# Recognition of a Methanocella response regulator by a nanobody

A surface that mixes acidic, basic and nonpolar side chains poses a difficult problem: a binder must cover the hydrocarbon while compensating the polar groups it strips of water. Here the surface belonged to a putative response regulator from Methanocella, and the binder was a 113-residue nanobody.

Target sequence: MDRLLIVDDNIELLCLYKKMLSVQGKYDIAGMAGNGRDAVIKYKKLKKKPDLVLMDVNMPELDGISAAREIRRYDRGAKIIFVTAEQVYNSDMPPELSGASILRKPFSRAEFIGAIKQALKKRLDDDKN

Starting nanobody: EVQLVESGGGVVQPGGSLRLSCVASRIAVSKTGMAWYRQTPGNQRDWLATINYLGRTNYADSVKGRFTVSRDNAKNTVYLQMNSLRPEDTALYYCRDNYEGYWGQGTLVTVSS

The two are predicted to dock like this:
């Protein structure tokens, strides 16, 4: 089962993401975080690191880009999807976050699951090598 | 080493306005999230506002609608525009870089009649 850390300051969205993921039967929620600081702390504390982080960009205090940069300093191989309403492109991201994907809100269930599968596919290919 | 220098503090009457500046060196404000905090004696630093890497802003409920964070990339400076100031806003104001976690030394704002 692929292990996900899901991060968003909107608790209703976290519950929705959790529900959509559990219906698939392929995903385990390794953690949930309501802010960027807690996301970094939880990523570092997990004995078995998440296979993927779903990171909201626009959060109070420590934003998702800042949190993702801290995670990548700790674990250079961290896989991240930014989940955001913002009009943002990979070229706008810091170089430390190369390879991170962007999923724009609003999105369908199919778009949500598709983005996750695609991000995890790269890790599965690495395992076969 | 990153340095952050706040300025623009002073004494102002209730209802007044001030603009604080935070000049950064050895880090580009355009390439990091920047935040403003304030502190009264004996208390933790309270978060007030953030401008993130992409230029989006967030505010604590206590200052939303009265304070505005902005940045000027050419001057490598972040600003906090404070309007409708109240005696409760009296504090030492700090800027912080959200990537490396450096703090400025603070600038004092006193709101008194």
């Amino acid at each position: 089962m692929d292990r996900l850390l899901i991060v968003d300051d909107n608790i209703e969205l976290l519950c929705l993401y959790k529900k959509m993921l559990s219906v698939q039967g392929k995903y385990d929620i390794a953690g949930m975080a309501g802010n960027g600081r807690d996301a970094v702390i939880k990523y570092k504390k997990l004995k078995k690191k998440p296979d993927l982080v779903l990171m909201d960009v626009n959060m109070p205090e420590l934003d998702g880009i800042s949190a993702a940069r801290e995670i990548r300093r700790y674990d250079r191989g961290a896989k991240i999807i930014f989940v955001t309403a913002e009009q943002v492109y990979n070229s706008d991201m810091p170089p430390e976050l190369s390879g991170a994907s962007i999923l724009r809100k609003p999105f369908s269930r199919a778009e949500f699951i598709g983005a996750i599968k695609q991000a995890l596919k790269k890790r599965l290919d690495d395992d076969k090598n | 080493e990153v340095q952050l220098v706040e300025s623009g503090g002073g004494v102002v009457q209730p209802g007044g306005s001030l603009r604080l500046s935070c000049v950064a060196s050895r880090i580009a404000v355009s390439k990091t999230g920047m935040a403003w905090y304030r502190q009264t004696p004996g208390n933790q630093r309270d978060w007030l506002a953030t401008i993130n890497y992409l230029g989006r802003t967030n505010y604590a409920d206590s200052v939303k609608g009265r304070f505005t964070v902005s940045r000027d990339n050419a001057k490598n400076t972040v600003y906090l525009q404070m309007n409708s100031l109240r005696p409760e806003d009296t504090a030492l104001y700090y800027c912080r870089d959200n990537y490396e976690g450096y703090w400025g030394q603070g600038t004092l704002v006193t709101v008194s009649s």

All structures and outcomes were computed predictions, not measurements. A script chose the replacements, and each candidate was built from and compared with the current lead. Numbering runs sequentially along each chain and follows no antibody scheme.

## Y53V

The binder's Tyr53, in CDR2, lay against the target's Ile65, Met93 and Pro94. With valine there, the predicted interface was worse than that of the starting design, which remained the lead. Val53 reached only Ile65, suggesting that it was too short to span this nonpolar patch.

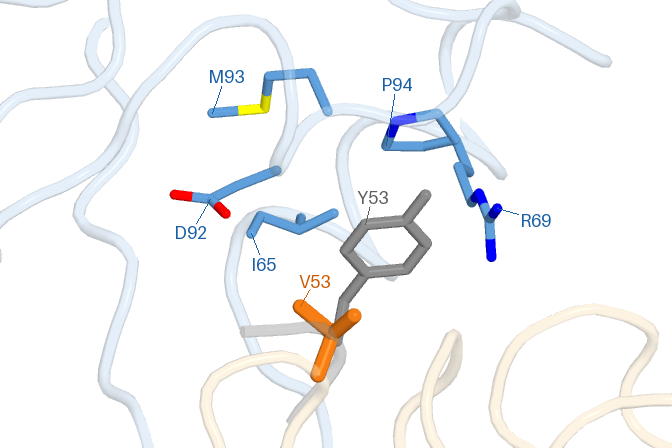
Y53V beside target Ile65, Met93 and Pro94, with the old side chain gray, the new one orange and target residues blue. Only one of the repeated predictions is pictured each time, with dashes for its possible hydrogen bonds; the description keeps to bonds found in a majority of the models.

## T50S/Y99H/E100D

Thr50 in CDR2 hydrogen-bonded to the backbone of target Glu61. In CDR3, Tyr99 engaged target Arg69, Arg73 and Glu96, while Glu100 formed a salt bridge with Arg73. The triple variant's modelled grip was far looser than before. It could not be placed reliably on the target, so no particular contact could be blamed.

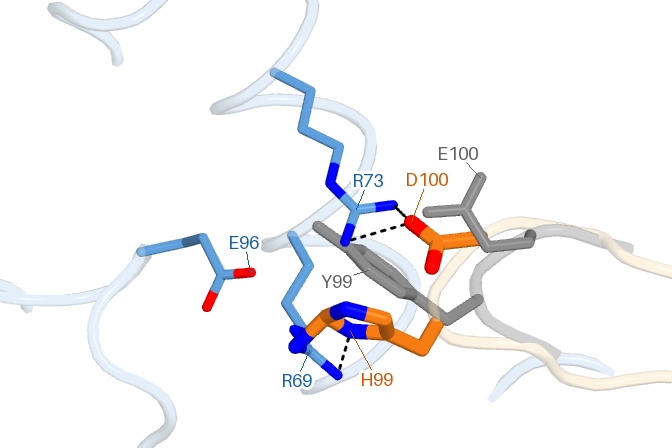
Y99H and E100D near target Arg69, Arg73 and Glu96.

## Y53I/N58K/N98Y

Along with Tyr53, two binder asparagines were replaced. Asn58 in CDR2 had hydrogen-bonded to the target's own Asn58 and touched Pro60, while Asn98 in CDR3 had bonded to the Glu61 backbone and touched Leu62. Predicted binding improved, and this candidate became the current lead.

Lys58 paired with target Asp9 and lay along Asn58, Met59 and Pro60. Tyr98 kept the backbone bond and covered Glu61, Leu62 and Ser66, whereas Ile53 missed Met93. Binder Thr32 and Thr57 gained hydrogen bonds, and Tyr99 lost its bond to Glu96. Broader coverage may explain the gain, but no replacement could be credited alone.

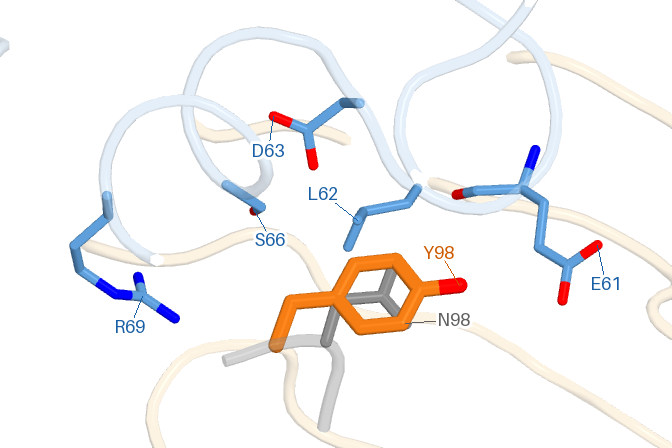
N98Y beside target Glu61, Leu62 and Ser66.

## T50I/L54I/Y99F

Binder Thr50 held the target's Glu61 backbone, Leu54 in CDR2 sat among Ile65, Glu86, Val88 and Asp92, and Tyr99 met Arg69 and Arg73. Following these replacements, computed binding was greatly reduced. No dependable arrangement of the complex emerged. Losing the Thr50 hydroxyl was one plausible cause, inseparable from the other changes.

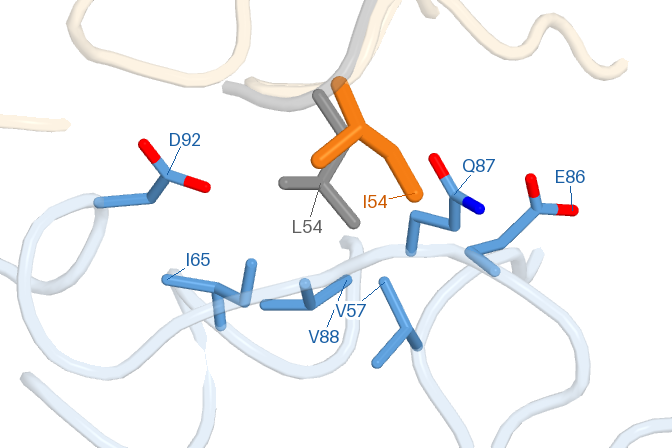
L54I among target Ile65, Glu86, Val88 and Asp92.

## L54D

Leu54 alone was replaced, at its seat on target Ile65, Glu86, Val88 and Asp92. In this binder, L54D was predicted to reduce binding sharply. The variant's position on the target was uncertain, but chemistry suggests a reason: a carboxylate would be poorly solvated against the nonpolar residues and repelled by the acidic ones.

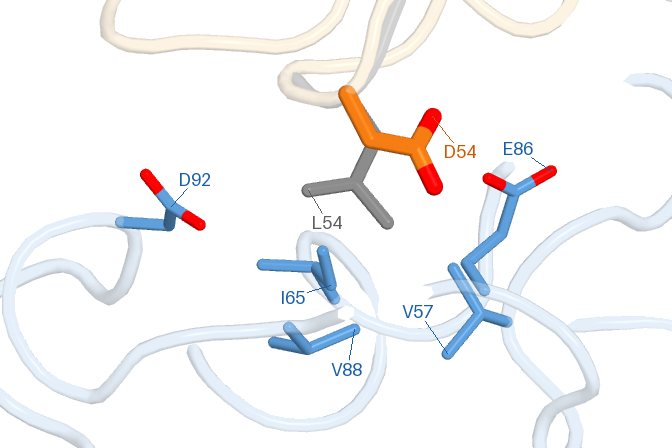
L54D, laid onto the earlier design's pose, near target Ile65, Glu86, Val88 and Asp92.

## K58N

Binder Lys58, the salt-bridge partner of target Asp9, reverted to asparagine. The replacement was predicted to be roughly neutral for binding, and the lead kept lysine. Asparagine again bonded to target Asn58 and touched Pro60, while the hydrogen bonds from binder Thr32 and Thr57 disappeared. The salt bridge seemed dispensable in this background.

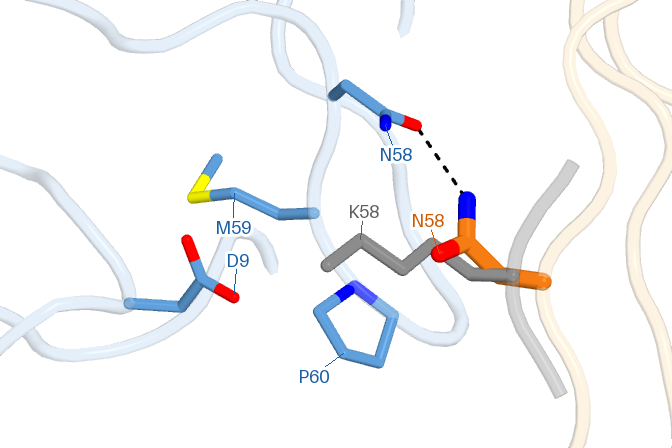
K58N beside target Asp9, Asn58, Met59 and Pro60.

## R56K/Y98E/Y99Q

Arg56 in CDR2 formed a salt bridge with target Glu86, Tyr98 covered Glu61, Leu62 and Ser66, and Tyr99 met Arg69 and Arg73. This candidate's computed interface was far worse than the current lead's.

Lys56 touched Glu86 without bridging to it, Glu98 retained only Leu62, and Gln99 bonded to Arg69. The binder's framework Tyr37 lost Glu61, although Glu100 gained a salt bridge with Arg73. Repulsion between Glu98 and target Glu61 may have contributed to the decline.

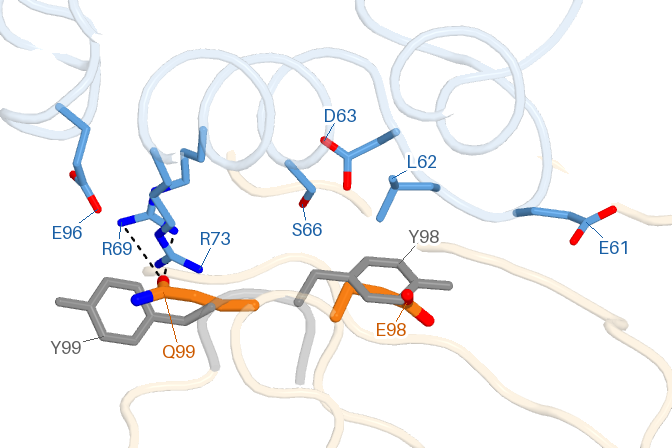
Y98E and Y99Q near target Glu61, Leu62, Arg69 and Arg73.

## Y98N

Binder Tyr98, spread over target Glu61, Leu62 and Ser66, returned to asparagine. The expected grip was about as tight as before, and the lead kept tyrosine. Asn98 preserved the Glu61 backbone bond and the Leu62 contact, which apparently sufficed while Lys58 was present.

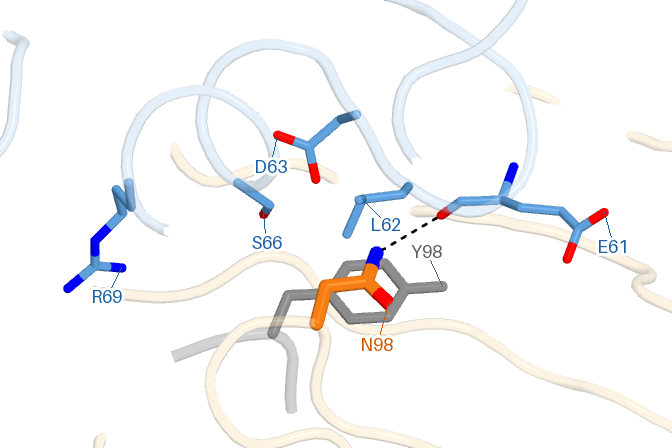
Y98N beside target Glu61, Leu62 and Ser66.

## I53Y

Binder Ile53, touching target Ile65 and Pro94, reverted to tyrosine. Modelled binding improved, making this candidate the current lead. The ring recovered Met93, and fuller coverage of the patch probably outweighed the loss of binder Thr32's bond to Arg69. Since only N58K/N98Y now distinguished the lead from the start, that pair appeared beneficial as well.

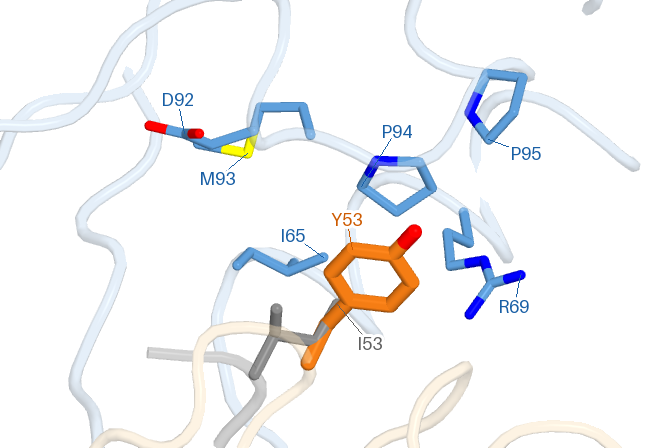
I53Y against target Ile65, Met93 and Pro94.

## R56F

Phenylalanine replaced binder Arg56, which lay against target Glu86 and paired with its charge. Following R56F, predicted binding was enhanced, and the replacement was carried forward. Phe56 still touched Glu86 and also reached Val88. An exposed salt bridge often yields little because water already solvates both partners, so nonpolar contact may have been worth more.

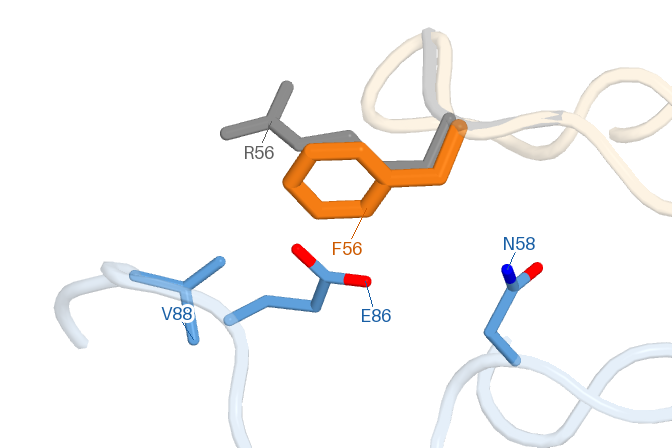
R56F near target Asn58, Glu86 and Val88.

## Y53S

Serine replaced the binder's Tyr53 over target Ile65, Met93 and Pro94. In this lead, the change reduced computed binding. Ser53 only grazed Ile65, and binder Phe56 lost Val88. Thr32 regained its bond to target Arg69, apparently too little to compensate for uncovering the patch.

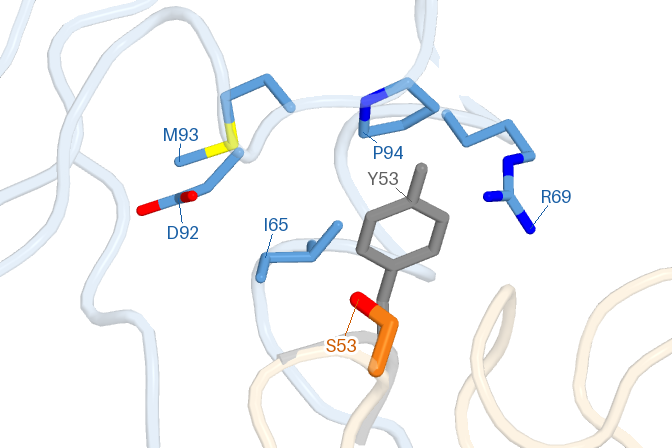
Y53S beside target Ile65, Met93 and Pro94.

## N52H

Asn52 in the binder's CDR2 rested against target Asp63. Histidine there was predicted to be strongly detrimental to binding. His52 gained a hydrogen bond to Asp63 and contact with Ile65, yet binder Tyr53 lost Met93 and Tyr98 lost Ser66. The larger ring may have made its own contacts at the expense of the surrounding fit.

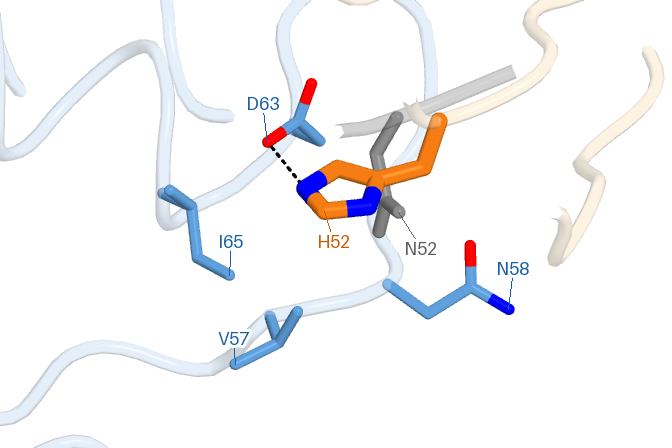
N52H near target Asp63 and Ile65.

## Y53S/K58N/Y98N

This candidate replaced Tyr53 on the target's nonpolar patch, Lys58 at Asp9 and Tyr98 over Glu61. Its predicted interface was far worse than the current lead's. Ser53 scarcely reached Ile65, and the asparagines made backbone bonds but missed Asp9 and Ser66. The decline exceeded that of Y53S alone, suggesting that Lys58 and Tyr98 mattered jointly, although either could be spared in an earlier lead.

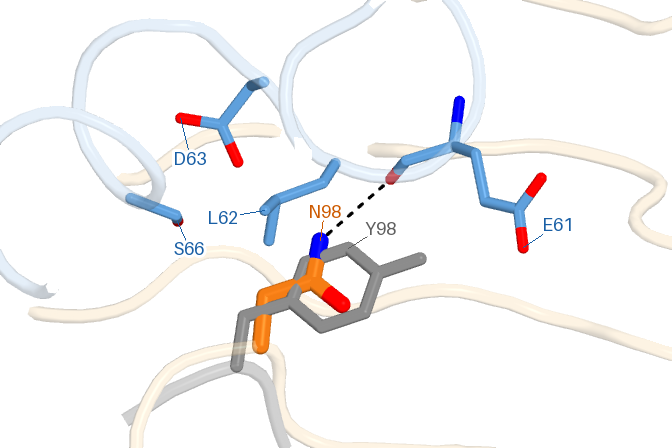
Y98N near target Glu61, Leu62, Asp63 and Ser66.

## Y53F

Binder Tyr53, on target Ile65, Met93 and Pro94, lost only its hydroxyl. The variant's modelled grip was looser than before. Phe53 kept Ile65 and Pro94 but not Met93. No hydrogen bond to the target had been seen for the hydroxyl, so its contribution may have been added reach.

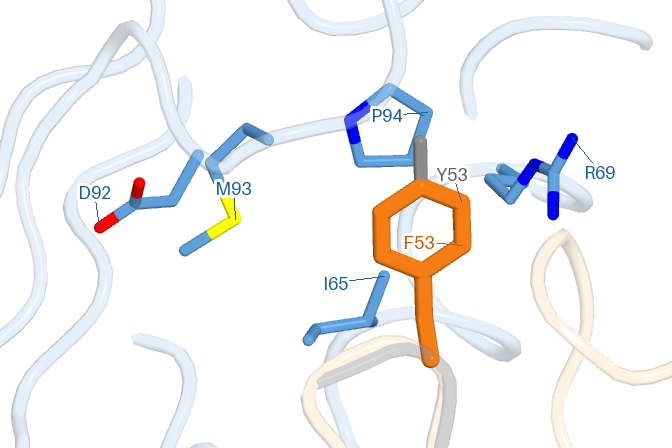
Y53F against target Ile65, Met93 and Pro94.

## N52S/Y53F/Y99N

Binder Asn52 touched target Asp63, Tyr53 covered the nonpolar patch, and Tyr99 lay along Arg69 and Arg73. With all three replaced, predicted binding deteriorated. Ser52 retained Asp63, Phe53 again missed Met93, and Asn99 exchanged packing for hydrogen bonds to both arginines. The outcome resembled that of Y53F alone, leaving the other two effects unresolved.

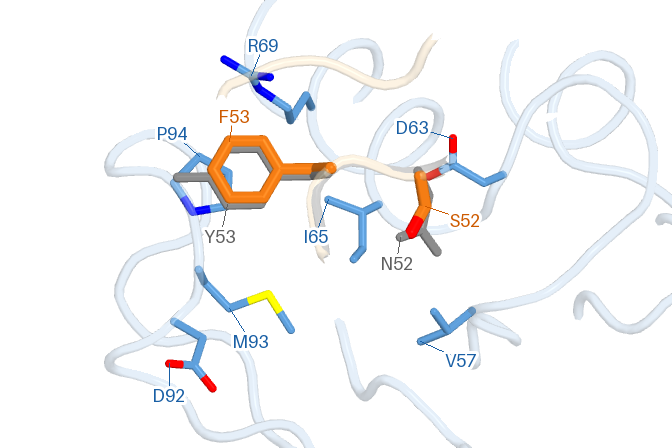
Y53F and N52S near target Asp63, Ile65, Met93 and Pro94.

## T50N/K58T/Y99R

Binder Thr50 bonded to the target's Glu61 backbone, Lys58 paired with Asp9, and Tyr99 rested on Arg69 and Arg73. Following these replacements, expected binding was reduced.

Asn50 bonded to the backbones of Met59 and Glu61, but Thr58 lost the salt bridge and only brushed the target loop, and Arg99 brought positive charge near both arginines. Binder Tyr37 and Thr57 also lost their hydrogen bonds. Repulsion and reduced coverage could both have contributed.

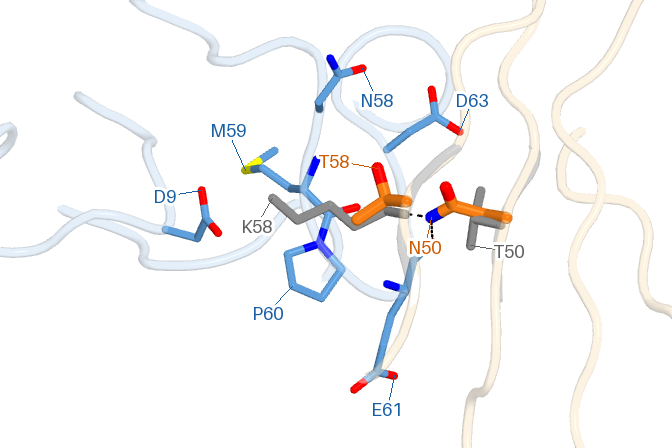
K58T and T50N beside target Asp9, Met59, Pro60 and Glu61.

## The resulting design

The best design overall was R56F/N58K/N98Y relative to the start. It was predicted to bind far better than the starting nanobody, with a confidently modelled interface.

Final sequence: EVQLVESGGGVVQPGGSLRLSCVASRIAVSKTGMAWYRQTPGNQRDWLATINYLGFTKYADSVKGRFTVSRDNAKNTVYLQMNSLRPEDTALYYCRDYYEGYWGQGTLVTVSS

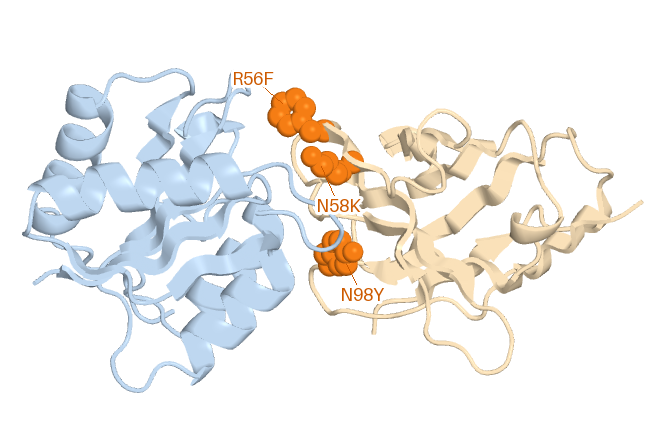
The final complex, with the target pale blue, the binder pale orange and side chains that differ from the start as orange spheres.

## What this target asked of a binder

The predictions favored broad nonpolar coverage by CDR2. Tyrosine at binder position 53 spanned target Ile65, Met93 and Pro94, and outperformed valine, isoleucine, serine and phenylalanine. Leucine suited position 54, and phenylalanine at 56 extended the coverage to Val88, surpassing a salt-bridging arginine.

Along the target loop from Asn58 to Asp63, the favored designs kept the binder's framework Tyr37 and Trp47, a hydrogen-bonding Thr50 and a compact Asn52. Lys58 and Tyr98 helped as a pair, though neither appeared essential alone. Tyr99 lay against the target's arginines, but its importance was never tested in isolation.

The predictions most clearly disfavored aspartate at 54, histidine at 52 and shorter side chains at 53. Glutamate at 98 and arginine at 99, each near like charges, were also suspect, although both came with other replacements. Overall, the models favored close fit across the whole site over extra hydrogen bonds gained at its expense.